# Side-chain preferences of a nanobody designed against pertussis toxin subunit 5

The target was pertussis toxin subunit 5 from Bordetella.

Target sequence: MQRQAGLPLKANPMHTIASILLSVLGIYSPADVAGLPTHLYKNFTVQELALKLKGKNQEFCLTAFMSGRSLVRACLSDAGHEHDTWFDTMLGFAISAYALKSRIALTVEDSPYPGTPGDLLELQICPLNGYCE

Starting nanobody, numbered sequentially along the chain: EVQLVESGGGLVQPGGSLTLSCAASGFTFSSYLMAWYRQAPGKKRELVAGVFRSGNTFYMDSVKGRFTISRDNAKNSVYLQMNSLRAEDTAVYYCAALGLTKDFTEYWGQGTLVTVSS

Computed backbone of the complex, before any changes:
Amino acid sequence: MQRQAGLPLKANPMHTIASILLSVLGIYSPADVAGLPTHLYKNFTVQELALKLKGKNQEFCLTAFMSGRSLVRACLSDAGHEHDTWFDTMLGFAISAYALKSRIALTVEDSPYPGTPGDLLELQICPLNGYCE
Amino acid sequence: EVQLVESGGGLVQPGGSLTLSCAASGFTFSSYLMAWYRQAPGKKRELVAGVFRSGNTFYMDSVKGRFTISRDNAKNSVYLQMNSLRAEDTAVYYCAALGLTKDFTEYWGQGTLVTVSS
Repeated sequence: MQRQAGLPLKANPMHTIASILLSVLGIYSPADVAGLPTHLYKNFTVQELALKLKGKNQEFCLTAFMSGRSLVRACLSDAGHEHDTWFDTMLGFAISAYALKSRIALTVEDSPYPGTPGDLLELQICPLNGYCE
Repeated sequence: EVQLVESGGGLVQPGGSLTLSCAASGFTFSSYLMAWYRQAPGKKRELVAGVFRSGNTFYMDSVKGRFTISRDNAKNSVYLQMNSLRAEDTAVYYCAALGLTKDFTEYWGQGTLVTVSS
């Protein structure tokens, strides 16, 4: 119920309107439940990586660059994934892309805090000696 | 107290050169990606060039081959050598310090004006 649109309520978007009637009556504002914009960046290369503890949780951050586009900074925390391999798998992809200088595609959700890295949602290594389409 | 102070801007003819400098204080300079941005009148601020903590450099296509960025960690300074200047390089140039992780706030200088005009 808290924050997720289109996901099970336990994983929640910011807001799923409880019913059409409540929305029509304007009883609740959905402004604080909208997800932040996401962006897809294709054919970037990882330039820097960091892994650190943040309380009980691990976080890794990367900087990626493409000379015809821009500079992208993104982080991923293992919070909410303490019992699966998602964080470790994503970190493995990032390390491999960095070490091999592979082109990547990444999906990043904007940070709610101006001037800070976004949230890494997806990471793909592009085809060997090729480009992501 | 964090400070980034740009200098070296001015009026220059097309084809000319300028060196911009940015002196930094109040933070661990060697731990930051340092970059130059620019903003022309009526346009959004855009990335120009940067230098990673490793010392590796990167350039936007519009300036590659003409501009050279460098850093001196001992002097807490970053430089932009601008050669073969064109009218479209006219802008306010900003020095920026960008953190790798969400624990670091980015920092910006006040800017220095570069005018390329006949």

All structures and changes in binding were computed, and none was measured.

## 1. K to P at position 102

The first step changed K to P at position 102 in CDR3, where lysine packed against target C75 and P117 and formed a salt bridge with target D119. Predicted affinity was reduced, and the starting design remained the parent sequence. The variant could not be placed reliably, but proline may have constrained the loop unsuitably.

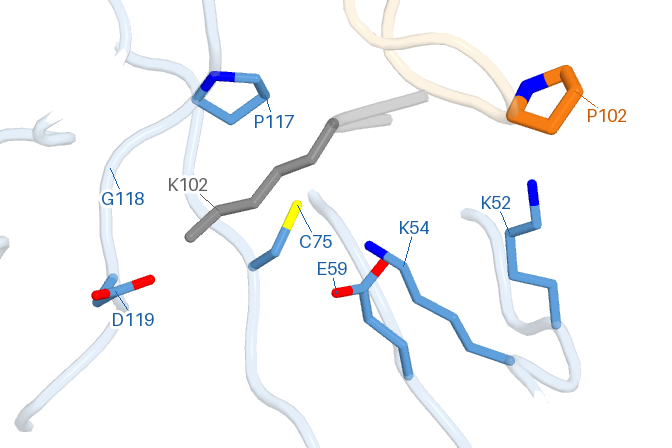
K to P at position 102, overlaid on the parent pose, with the old side chain gray, the new one orange and target residues, including C75, P117 and D119, blue. The close-ups each come from a single predicted structure, whose polar contacts are dashed; the text goes by what most predictions agree on, which may be fewer bonds.

## 2. R to F at position 53

R to F at position 53 replaced a CDR2 arginine that held target E48 through a salt bridge and a backbone hydrogen bond. Modelling indicated impaired binding, and the mutation was dropped. Its contacts were uncertain, although phenylalanine presumably left the carboxylate without a charged partner.

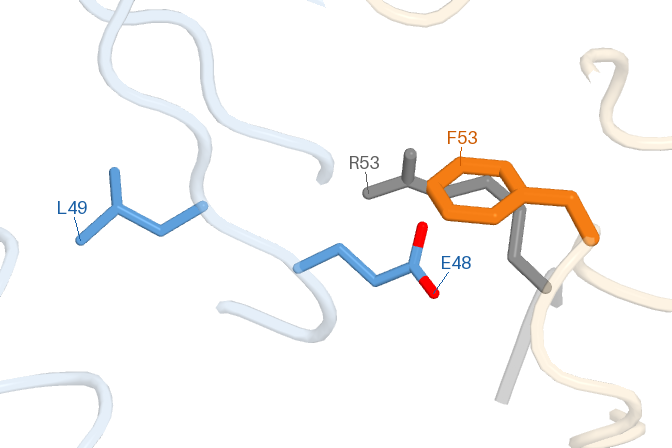
R to F at position 53, beside target E48 and L49.

## 3. T to Q at position 101

T to Q at position 101 altered a CDR3 residue resting against target K52 and C61. The predicted effect was unfavorable, so threonine stayed. No dependable structure emerged; glutamine may have been too long for the site.

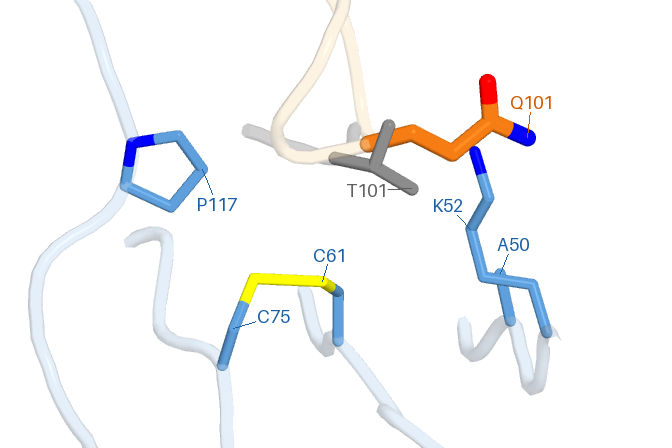
T to Q at position 101, overlaid on the parent pose near target K52 and C61.

## 4. F to Q at position 52

F to Q at position 52 removed a CDR2 ring that lay against target Q47, E48, T63 and L71. Computed affinity fell, and the parent sequence was kept. The binding mode was unresolved, but a flexible amide probably replaced the nonpolar ring poorly.

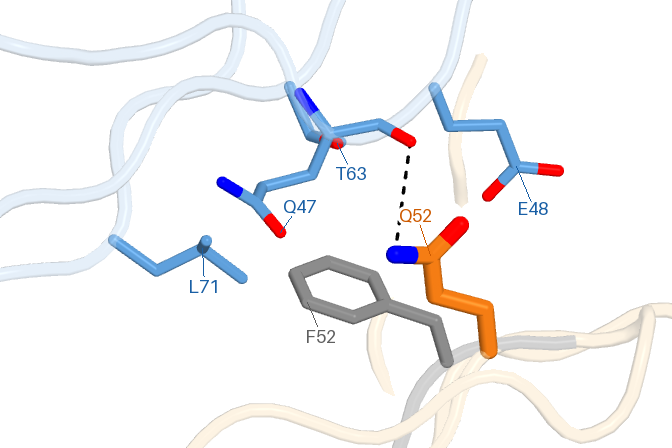
F to Q at position 52, among target Q47, E48, T63 and L71.

## 5. T to V at position 101

T to V at position 101 exchanged a hydroxyl for a methyl group beside target K52 and C61. The model reported weaker binding, and threonine was again retained. Valine's contacts could not be assigned. Because the two residues are similar in shape, the hydroxyl itself may have mattered, although no hydrogen bond to the target accounted for this.

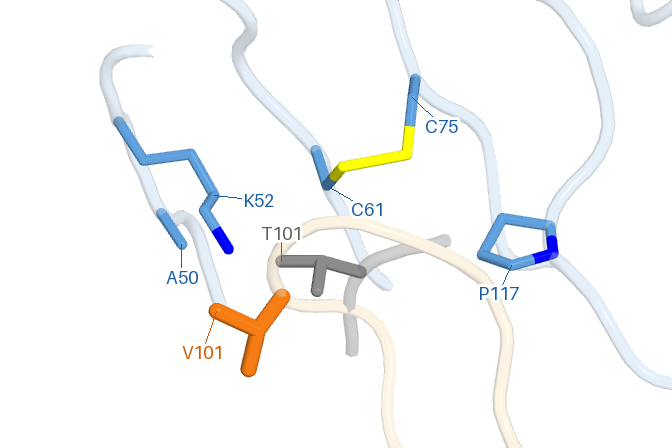
T to V at position 101, overlaid on the parent pose near target K52 and C61.

## 6. K to Y at position 102

K to Y at position 102 put an aromatic ring in place of the lysine contacting target C75, P117 and D119. The prediction was unfavorable, and tyrosine was discarded. The complex was too uncertain to interpret, though the rigid ring may have been hard to accommodate.

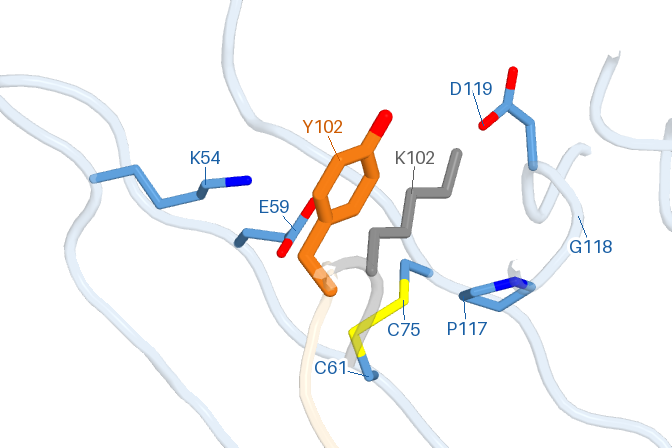
K to Y at position 102, near target K54, E59, P117 and D119.

## 7. R to T at position 53

R to T at position 53 substituted a small polar residue for the arginine paired with target E48. Expected affinity decreased, so arginine stayed. No reliable orientation was found, but this result and that for phenylalanine suggested a need for arginine's charge or reach.

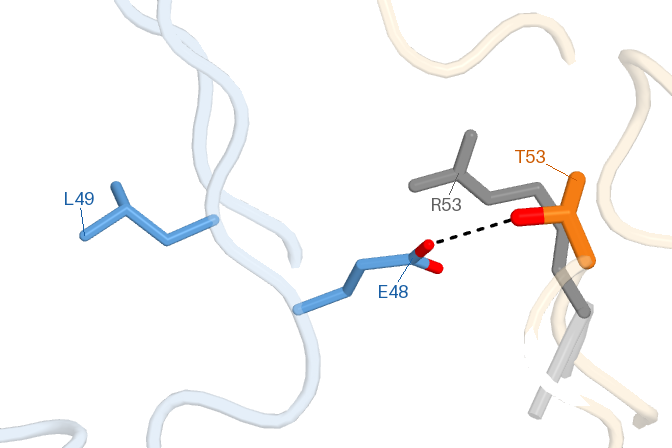
R to T at position 53, beside target E48 and L49.

## 8. F to Y at position 52

F to Y at position 52 added a hydroxyl to the ring touching target Q47, E48, T63 and L71. Modelled binding was impaired, and phenylalanine was kept. The new contacts remained unknown. Since glutamine also fared worse, this site may have tolerated polar groups poorly.

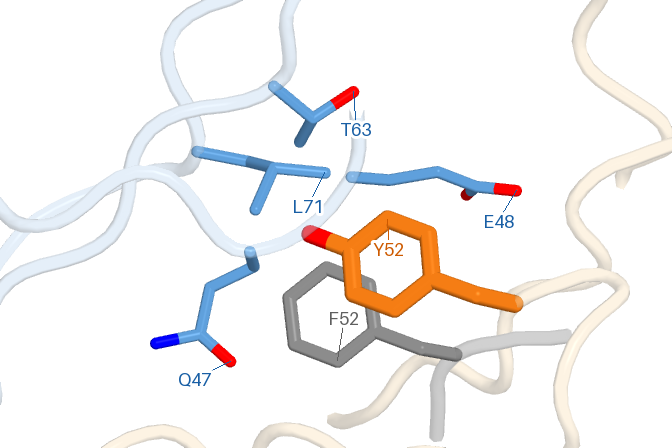
F to Y at position 52, among target Q47, E48, T63 and L71.

## 9. F to W at position 58

F to W at position 58 enlarged a CDR2 side chain seated on target F65 and L71. The computed effect was unfavorable, leaving the parent sequence unchanged. Without a trustworthy structure, crowding of this hydrophobic patch by the indole was only a plausible explanation.

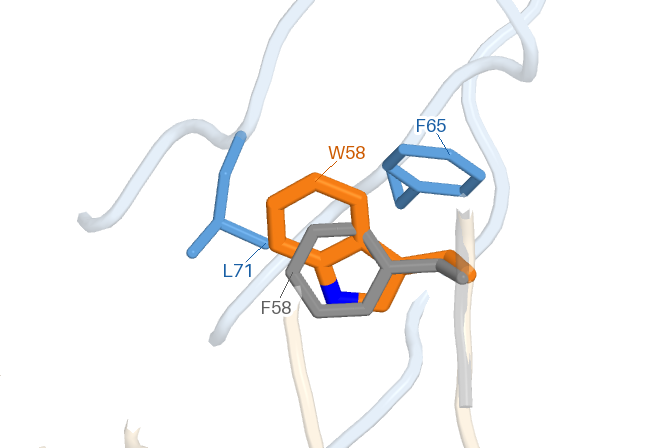
F to W at position 58, beside target F65 and L71.

## 10. L to F at position 100

L to F at position 100 changed a CDR3 leucine nestled against target E48, A50, C61 and L62. Predicted affinity declined, and leucine was retained. The variant's placement was doubtful; a larger, flat ring may have fitted these strands less well.

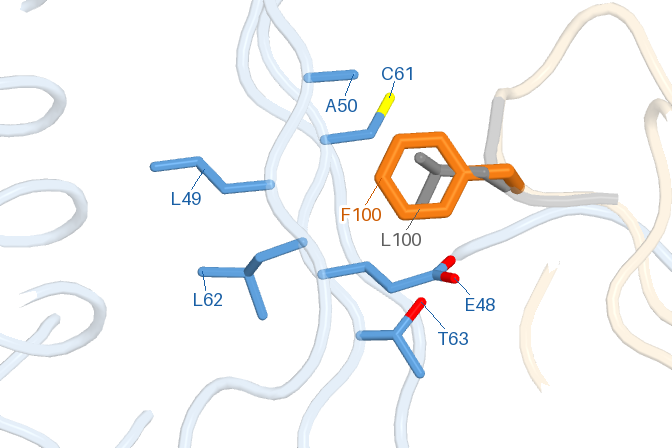
L to F at position 100, near target E48, A50, C61 and L62.

## 11. F to I at position 58

F to I at position 58 replaced the ring on target F65 and L71 with a branched aliphatic side chain. Modelling indicated improved binding, and the variant became the parent sequence.

Isoleucine kept the same partners. Elsewhere, binder L47 gained packing against target F65, binder D61 gained a backbone hydrogen bond to target S67, and the backbones of binder E106 and target G115 became hydrogen bonded. A smaller hydrophobic residue probably let the nanobody settle closer, consistent with the result for tryptophan.

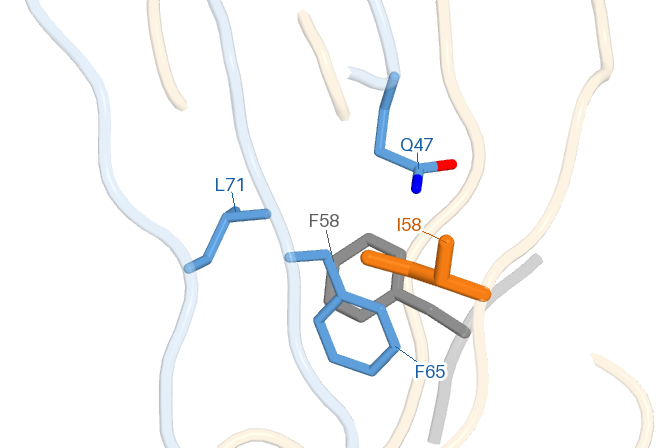
F to I at position 58, near target Q47, F65 and L71.

## 12. K to S at position 102

K to S at position 102 shortened the side chain that touched target C75 and P117 and paired with target D119. The prediction was favorable, and serine joined I58 in the parent sequence.

Serine exchanged those contacts for hydrogen bonds to target K54 and E59. Binder D61 gained packing against target S67, while binder L100 lost contact with target C61 and L62. The salt bridge thus appeared dispensable. A compact residue able to donate and accept hydrogen bonds probably suited the oppositely charged pair in a way that proline and bulky tyrosine could not.

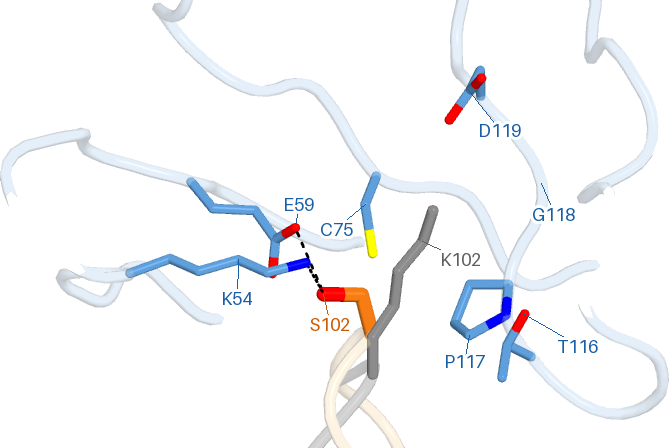
K to S at position 102, near target K54, E59, P117 and D119.

## 13. Y to N at position 32

Y to N at position 32 changed a CDR1 residue with no persistent target contact. Computed affinity was reduced, so tyrosine stayed. Asparagine likewise found no stable partner, but packing was lost between binder D61 and target S67 and between binder T101 and target C61. Tyrosine may have supported the binding loops indirectly.

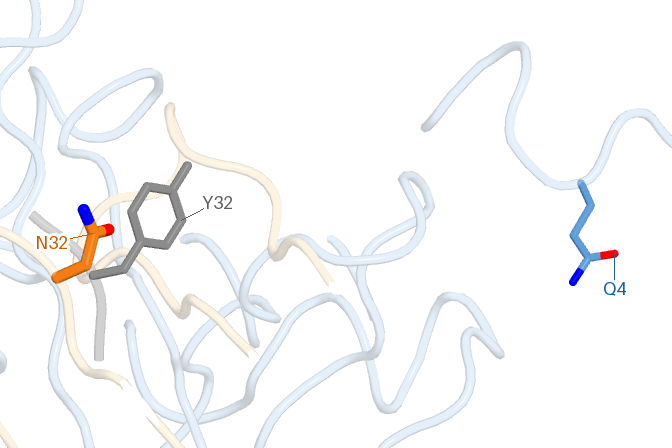
Y to N at position 32, with target Q4.

## 14. E to D at position 106

E to D at position 106 shortened a CDR3 residue that formed a salt bridge with target R73 and met target G115 through packing and a backbone hydrogen bond. The model reported stronger binding, and the mutation was carried forward. Aspartate kept the salt bridge and packing but lost the hydrogen bond. These contacts did not explain the gain, although a less flexible side chain may have been cheaper to immobilize.

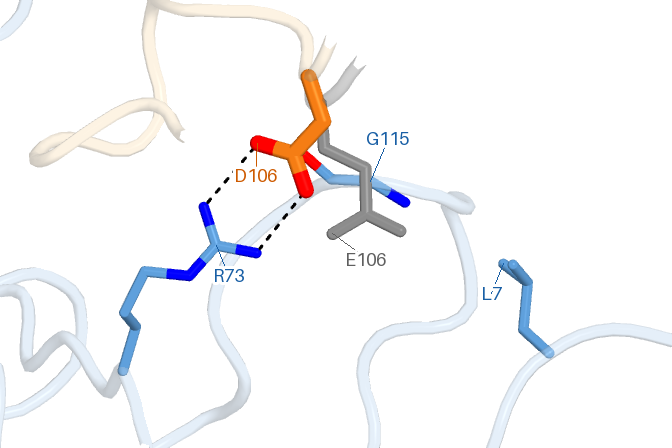
E to D at position 106, near target L7, R73 and G115.

## 15. D to N at position 106

D to N at position 106 neutralized the aspartate that paired with target R73 and lay against target G115. The predicted effect was strongly unfavorable, and aspartate was retained. Asparagine still touched G115 but offered R73 a hydrogen bond in place of the salt bridge. With size nearly unchanged, the lost charge was the likely cause.

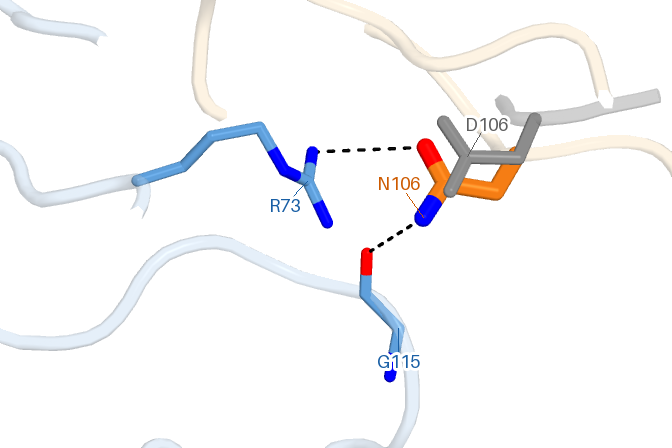
D to N at position 106, beside target R73 and G115.

## The resulting design and the target's preferences

The best design combined F to I at position 58, K to S at position 102 and E to D at position 106. Its predicted binding was far better than that of the start, and its interface was modelled with moderate confidence.

Final sequence: EVQLVESGGGLVQPGGSLTLSCAASGFTFSSYLMAWYRQAPGKKRELVAGVFRSGNTIYMDSVKGRFTISRDNAKNSVYLQMNSLRAEDTAVYYCAALGLTSDFTDYWGQGTLVTVSS

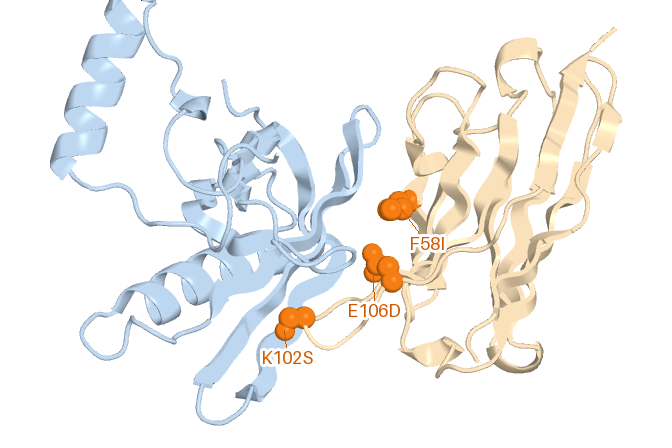
The final complex, with the target pale blue, the binder pale orange and the side chains differing from the start as orange spheres.

The predictions favored complementary charges along the target's strands: binder R53 opposite target E48, and an acid at binder position 106, preferably aspartate, opposite target R73. For packing, they favored binder F52 against target Q47, E48 and T63, and a compact hydrophobic residue at position 58 against target F65. In CDR3 they preferred leucine at 100, threonine at 101 and a small hydrogen-bonding residue at 102, facing target K54 and E59. Binder D103 paired with target K52, and framework residues L47, M60 and D61 engaged the target stretch from F65 to R69, although these positions were not varied.

The predictions argued against neutral residues at binder positions 53 and 106, polar replacements at 52, larger rings at 58 or an aromatic at 100, glutamine or valine at 101, and proline or tyrosine at 102. They also favored keeping binder Y32 over asparagine, even though it made no lasting contact with the target.